Researcher: The target is a DUF1934 domain-containing protein from Weissella: MLQKITIMLTNTIQQADTTEVFTFDEPGTLSVINDHTYLRFTETAPVKTPVTVKINPDHTLMITRNGQSKLQLTLNPTIPTVTHYHTPLGVINMTVQTDQTIIHLDQGIIWARYTLYQGDDLVGQYTFDLNFK

The starting minibinder is: MKTIEISYLYVIEGEEDGEEKEYSFDYWLDNVEIKSEEEAKKIVKESKKEMEKEFEEFLKQVMESLGLKREELEITLEDEGVYIIYEDEEELN

Predicted starting complex, target first:
């Protein structure tokens, strides 16, 4: 059954000596299929970007952004994962190290901190702070 | 080693109480090892069937939520991608 929700998302991006914060307050949907929870919404600015957040039964978190650039992140605190970042200029392979996840669906909390590497090079550190009601 | 990545994005547009509504559905398959072109083709075919099944279920939920028939919705496949990715062993990362 599809449930209408409100998504409040704060993305914090730390690269080199800079920090950027992006905040979204968007309508979205929640559905549960075979014990997988899906949140779907669209970031409307600066560029329209469909987003899906999937919570698996093993509590791994998947974040998909499918806009002008395309990215699927698998966030698993127990093992590094690989993501393929699709840009208009090409595909960039990155390793995802998930530092921590906090998921309390009954309280509308989905939180993650992760680090991206390209080879041995640190790309940045990221905080995904999503609340829904 | 080579892997395949497959993505689809559907957008559904409809109207509820005079207000335009939009729903998106994406499907991703990533990091699947392949050893041949034949294996890749099989995975593409099977994943499309799985994706279409999942999309039809999502579409049904959207129709129920809006109280609209399929013919009253505008459905667009906005992205469709199949990518073969060469993965170097981890010695370079």

Where do they meet?

Modeller: Mostly on the target's strands. The binder's three strands cover target residues including Arg40, Thr64, Lys70, His84 and His86, while its helix lies by the target's N-terminus. All structures and outcomes here are computed, not measured.

Researcher: Each step starts from the incumbent, the best design so far. What's the verdict on Q61K?

Modeller: Unfavourable, with far weaker predicted binding. Gln61, on the binder's helix, rests against target Met1 and Leu2. With lysine, the complex has no reliable modelled arrangement, so contacts can't explain the loss.

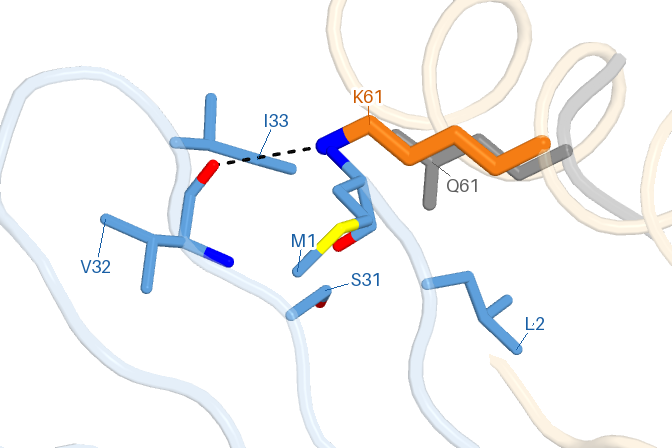
Q61K near target Met1, Leu2 and Ser31, with the old side chain gray, the new one orange and target residues blue. In every panel, a dashed line is a polar contact in that particular model; the description keeps to bonds found in a majority of the models.

Researcher: True or false: S7I changes binding very little.

Modeller: False; predicted binding improves. Ser7, on the binder's first strand, hydrogen-bonds to target Lys70. Isoleucine trades that bond for packing against Lys70 and His86. Lysine's hydrocarbon stem and histidine's ring plausibly suit a nonpolar neighbour. S7I joins the incumbent.

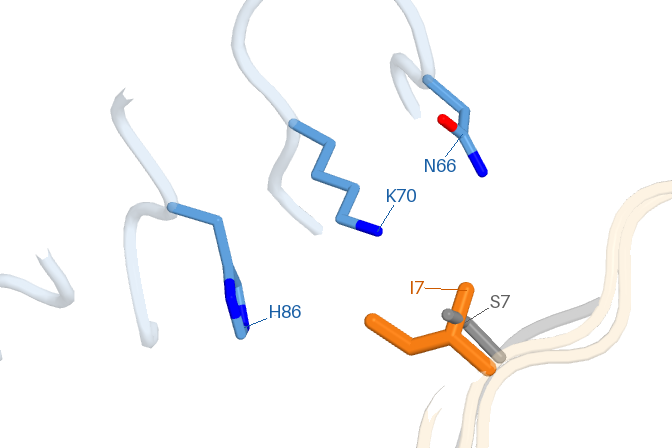
S7I with target Asn66, Lys70 and His86.

Researcher: I only have budget for variants that improve binding. Does E5D qualify?

Modeller: It doesn't; predicted binding falls sharply. Glu5, also on the first strand, touches and hydrogen-bonds to target His86. The shorter aspartate engages both His84 and His86, but binder Asp30 loses its bond to His84, and binder Tyr83 its bond to target Lys70. That rearrangement may outweigh the gain.

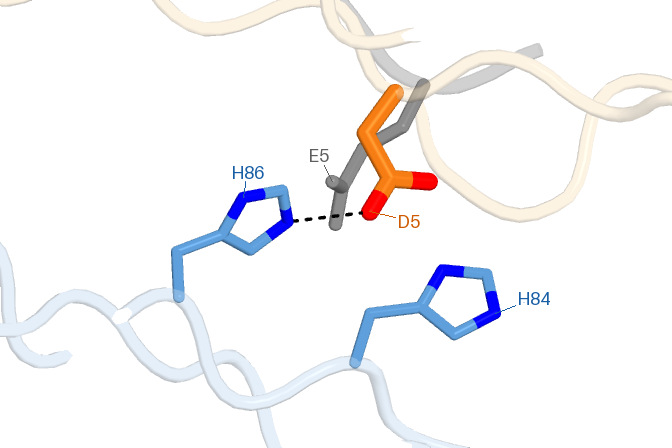
E5D with target His84 and His86.

Researcher: True or false: D26E would outperform the incumbent.

Modeller: False, it is expected to underperform. Asp26, on the binder's second strand, forms a salt bridge with target Arg40, hydrogen-bonds to Thr52 and lies against Thr64. Glutamate makes a backbone hydrogen bond with Arg40 and reaches Asn66, but loses the salt bridge and the Thr52 bond. The same charge on a longer side chain seems to overshoot.

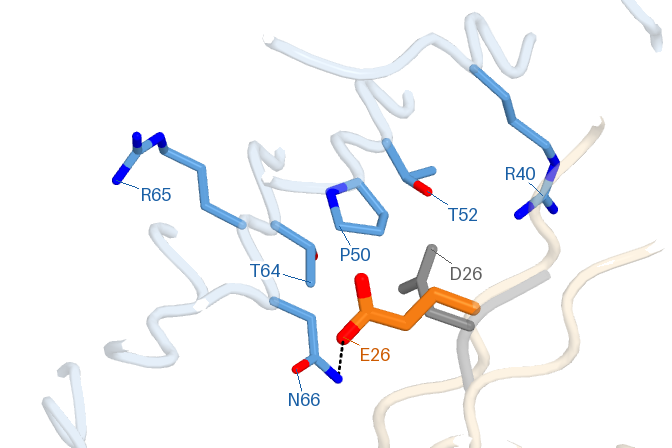
D26E with target Arg40, Thr52, Thr64 and Asn66.

Researcher: Does D26Y outperform the incumbent?

Modeller: No, it is predicted to do far worse. Tyrosine meets target Thr64 and Asn66 and hydrogen-bonds to Gln72, but replaces neither of aspartate's links to Arg40 and Thr52. Binder Trp28 also leaves target Lys70 and Leu71, suggesting that the ring crowds its neighbour.

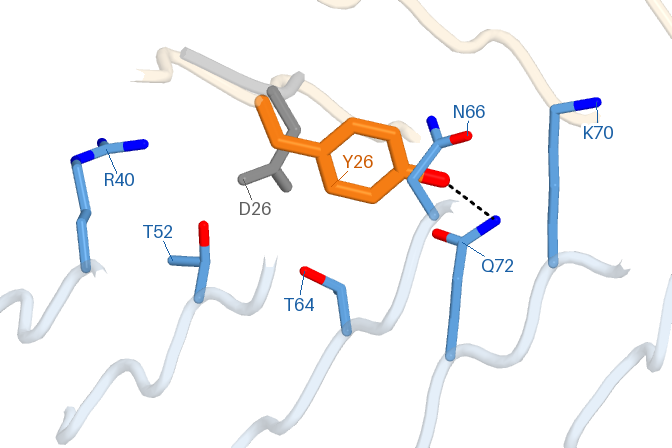
D26Y with target Arg40, Thr52, Thr64, Asn66 and Gln72.

Researcher: What's the verdict on W28N?

Modeller: Strongly unfavourable in the prediction. Trp28, further along that strand, spreads over target Thr64, Lys70, Leu71 and Gln72. Asparagine retains only Gln72, and binder Ile7 and Tyr83 lose interactions with Lys70. A small amide probably can't replace the broad indole surface.

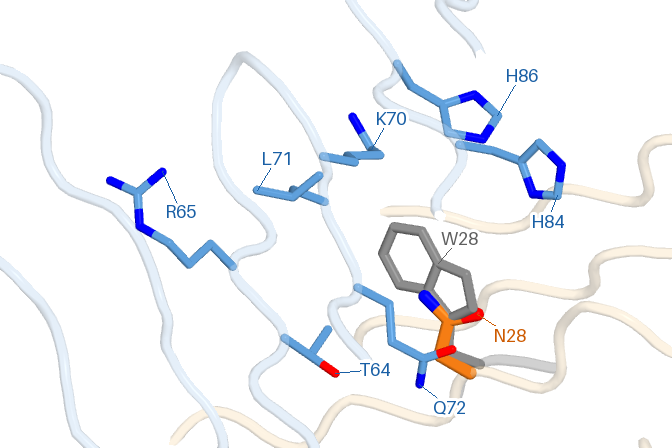
W28N with target Thr64, Lys70, Leu71 and Gln72.

Researcher: True or false: E5H makes little difference to binding.

Modeller: False; predicted binding deteriorates badly. Histidine sits against target His84 and His86 without glutamate's hydrogen bond to His86. As with aspartate, binder Asp30 and Tyr83 lose their bonds to target His84 and Lys70, so the cost may lie in the surrounding network.

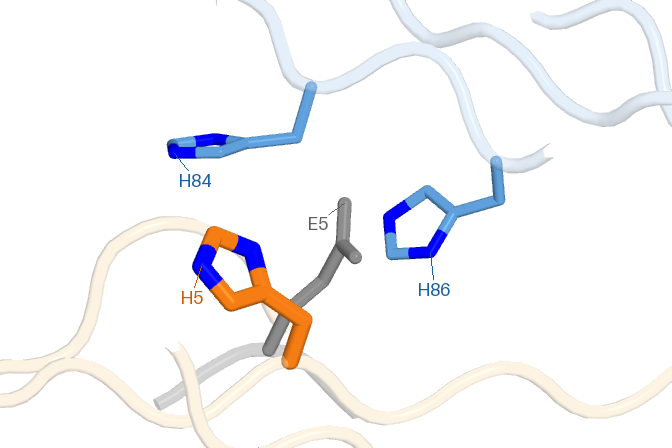
E5H with target His84 and His86.

Researcher: Does Y23I earn a place in my budget?

Modeller: It doesn't; predicted binding is about flat. Tyr23, on the binder's second strand, leans on target Thr29, which isoleucine only grazes. That contact apparently contributes little. The incumbent keeps tyrosine.

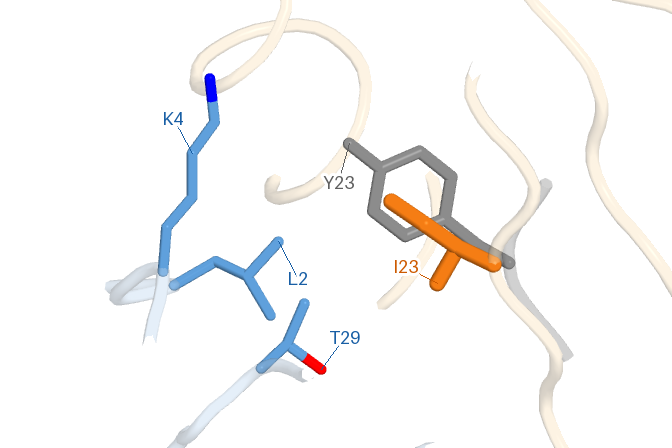
Y23I with target Leu2, Lys4 and Thr29.

Researcher: True or false: S65L would beat the incumbent.

Modeller: True, it is predicted to bind better. Ser65, on the binder's helix, hardly reaches target Leu2 and Lys4. Leucine packs against both, and binder Phe58 and Gln61 regain contact with Leu2. The larger nonpolar side chain likely completes a small hydrophobic cluster. The incumbent now carries S7I and S65L.

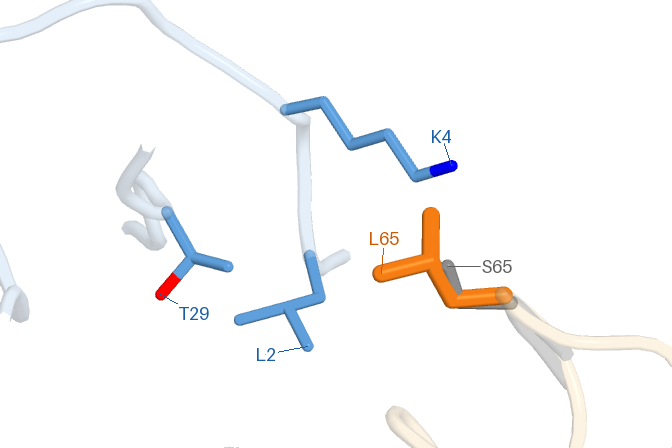
S65L with target Leu2, Lys4 and Thr29.

Researcher: Does L65E outperform that design?

Modeller: No, its predicted binding is weaker. Glutamate still touches target Leu2 and Lys4 and adds a salt bridge to Lys4. However, binder Lys21 now sits near that same positive charge. This repulsion, or the cost of stripping water from a carboxylate beside Leu2, may exceed the benefit.

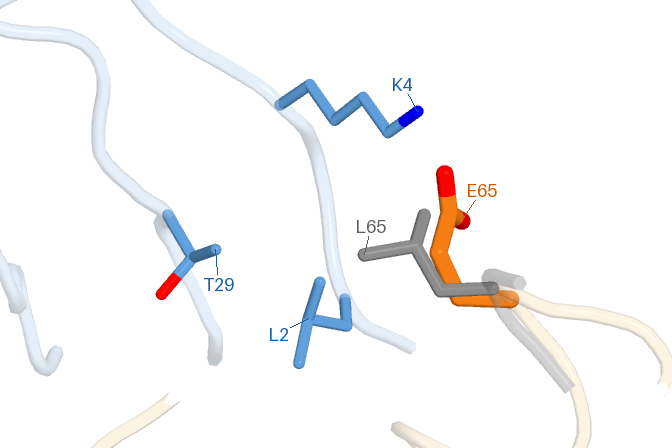
L65E with target Leu2, Lys4 and Thr29.

Researcher: What's the verdict on S24F?

Modeller: Neutral, with predicted binding essentially unchanged. Ser24, on the binder's second strand, touches target Pro50. Phenylalanine adds Arg40, Phe41 and Val51, but binder Ile7, Leu9 and Asp30 lose contacts with target Lys70, Asn66 and His84 respectively. Gains and losses may cancel. Serine stays.

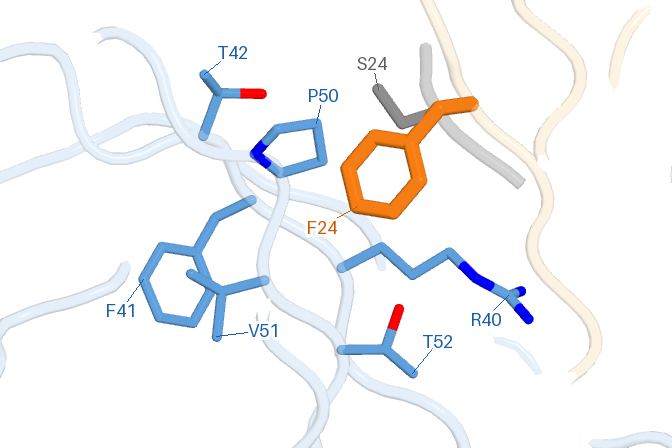
S24F with target Arg40, Phe41, Pro50 and Val51.

Researcher: True or false: with Leu65 in place, E5D changes binding very little.

Modeller: False; predicted binding declines. Aspartate again bonds to target His84 and His86, where glutamate engages only His86. Binder Asp30 and Tyr83 again lose their bonds to target His84 and Lys70, and binder Asn31 lets go of the target's Val82 backbone. The shorter acid seems to unsettle this patch in either background.

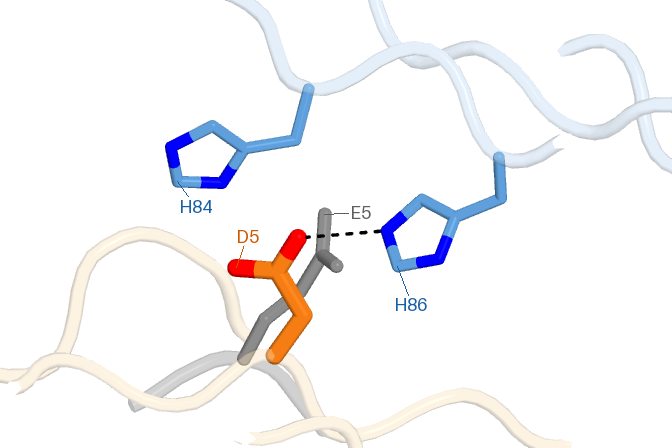
E5D, in the design carrying Leu65, with target His84 and His86.

Researcher: Back to my budget for improvements: does T3H qualify?

Modeller: It doesn't; computed binding drops steeply. Thr3, on the binder's first strand, just brushes target His84, and histidine makes no lasting contact. Binder Glu5 shifts its packing from His86 to His84, while binder Asn31 and Tyr83 lose their bonds to target Val82 and Lys70. The effect looks indirect, and the contacts leave its size unexplained.

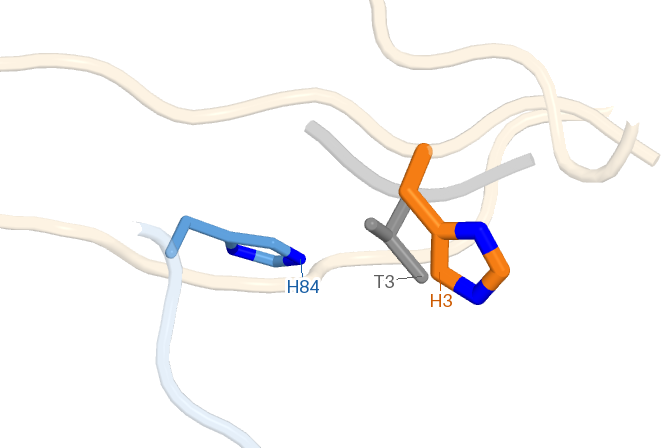
T3H with target His84.

Researcher: True or false: Y83Q would outperform the incumbent.

Modeller: False, it is expected to fall short. Tyr83, on the binder's third strand, hydrogen-bonds to target Lys70 and lies against His86. Glutamine only skims His86 and Val91, and binder Ile7 loses touch with Lys70. Tyrosine probably suits the spot by offering both a flat ring and a far-reaching hydroxyl.

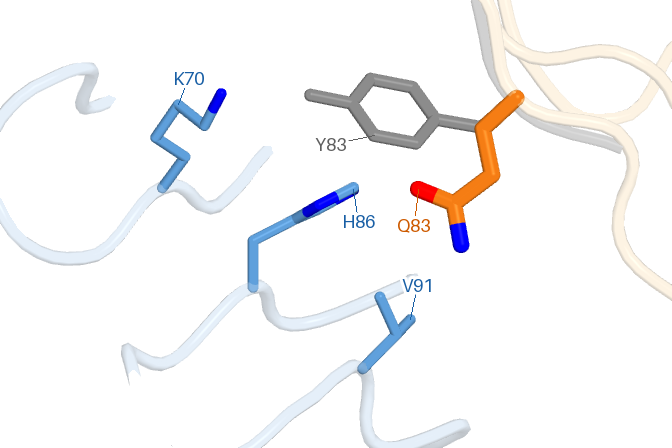
Y83Q with target Lys70, His86 and Val91.

Researcher: Does Q61I do better than the incumbent?

Modeller: No, predicted binding is far weaker. Isoleucine contacts target Leu2 just as glutamine does, though binder Phe58 loses Leu2 and binder Ile7 loses target Lys70. These shifts don't readily explain so large a drop.

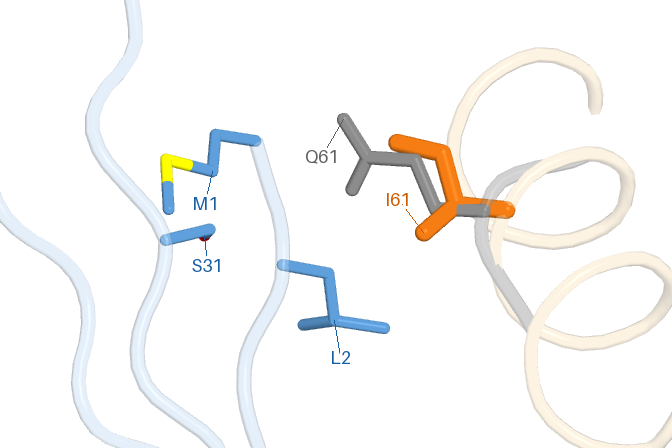
Q61I with target Met1, Leu2 and Ser31.

Researcher: What's the verdict on E5F?

Modeller: Unfavourable, with weaker predicted binding. Phenylalanine keeps the packing on target His86 but can't supply glutamate's hydrogen bond. Binder Tyr83 loses its bond to target Lys70, as with every replacement tried here. Glutamate's length and carboxylate together may keep these residues aligned.

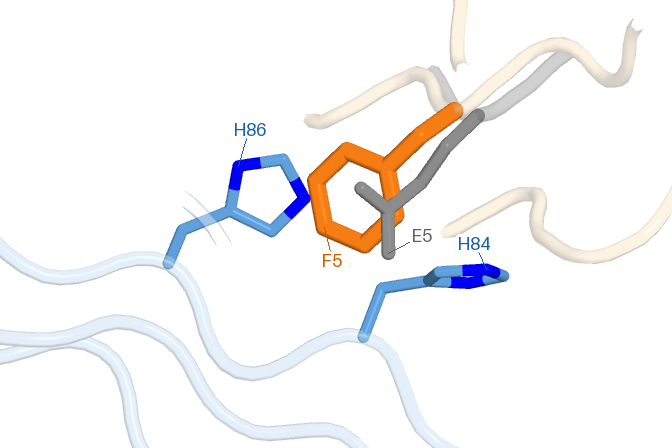
E5F with target His84 and His86.

Researcher: Which design comes out best?

Modeller: The one carrying S7I and S65L. It is predicted to bind far better than the starting design, with a confidently modelled interface: MKTIEIIYLYVIEGEEDGEEKEYSFDYWLDNVEIKSEEEAKKIVKESKKEMEKEFEEFLKQVMELLGLKREELEITLEDEGVYIIYEDEEELN

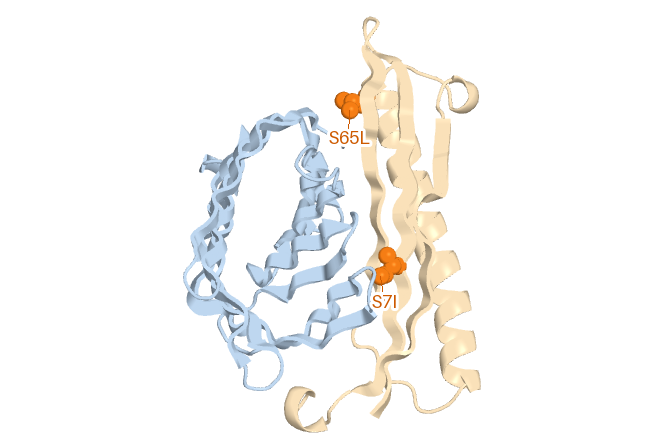
The final complex, with the target pale blue, the binder pale orange and the side chains that differ from the start as orange spheres.

Researcher: What does this target want from a binder?

Modeller: The predictions favour nonpolar side chains at two binder positions: isoleucine at 7, against target Lys70 and His86, and leucine at 65, against target Leu2 and Lys4. They favour the broad ring of binder Trp28 across target Thr64, Lys70, Leu71 and Gln72, and binder Tyr83 spanning Lys70 and His86. The acids need the right length: short Asp26 for target Arg40 and Thr52, longer Glu5 for target His86.

They also favour keeping binder Thr3 and Gln61, for less clear reasons, while positions 23 and 24 tolerate the changes tried without gain. They weigh against bulk at 26, a small polar residue in place of either ring at 28 or 83, an acid at 65, and new contacts that come at the expense of the network around target Lys70, His84 and His86.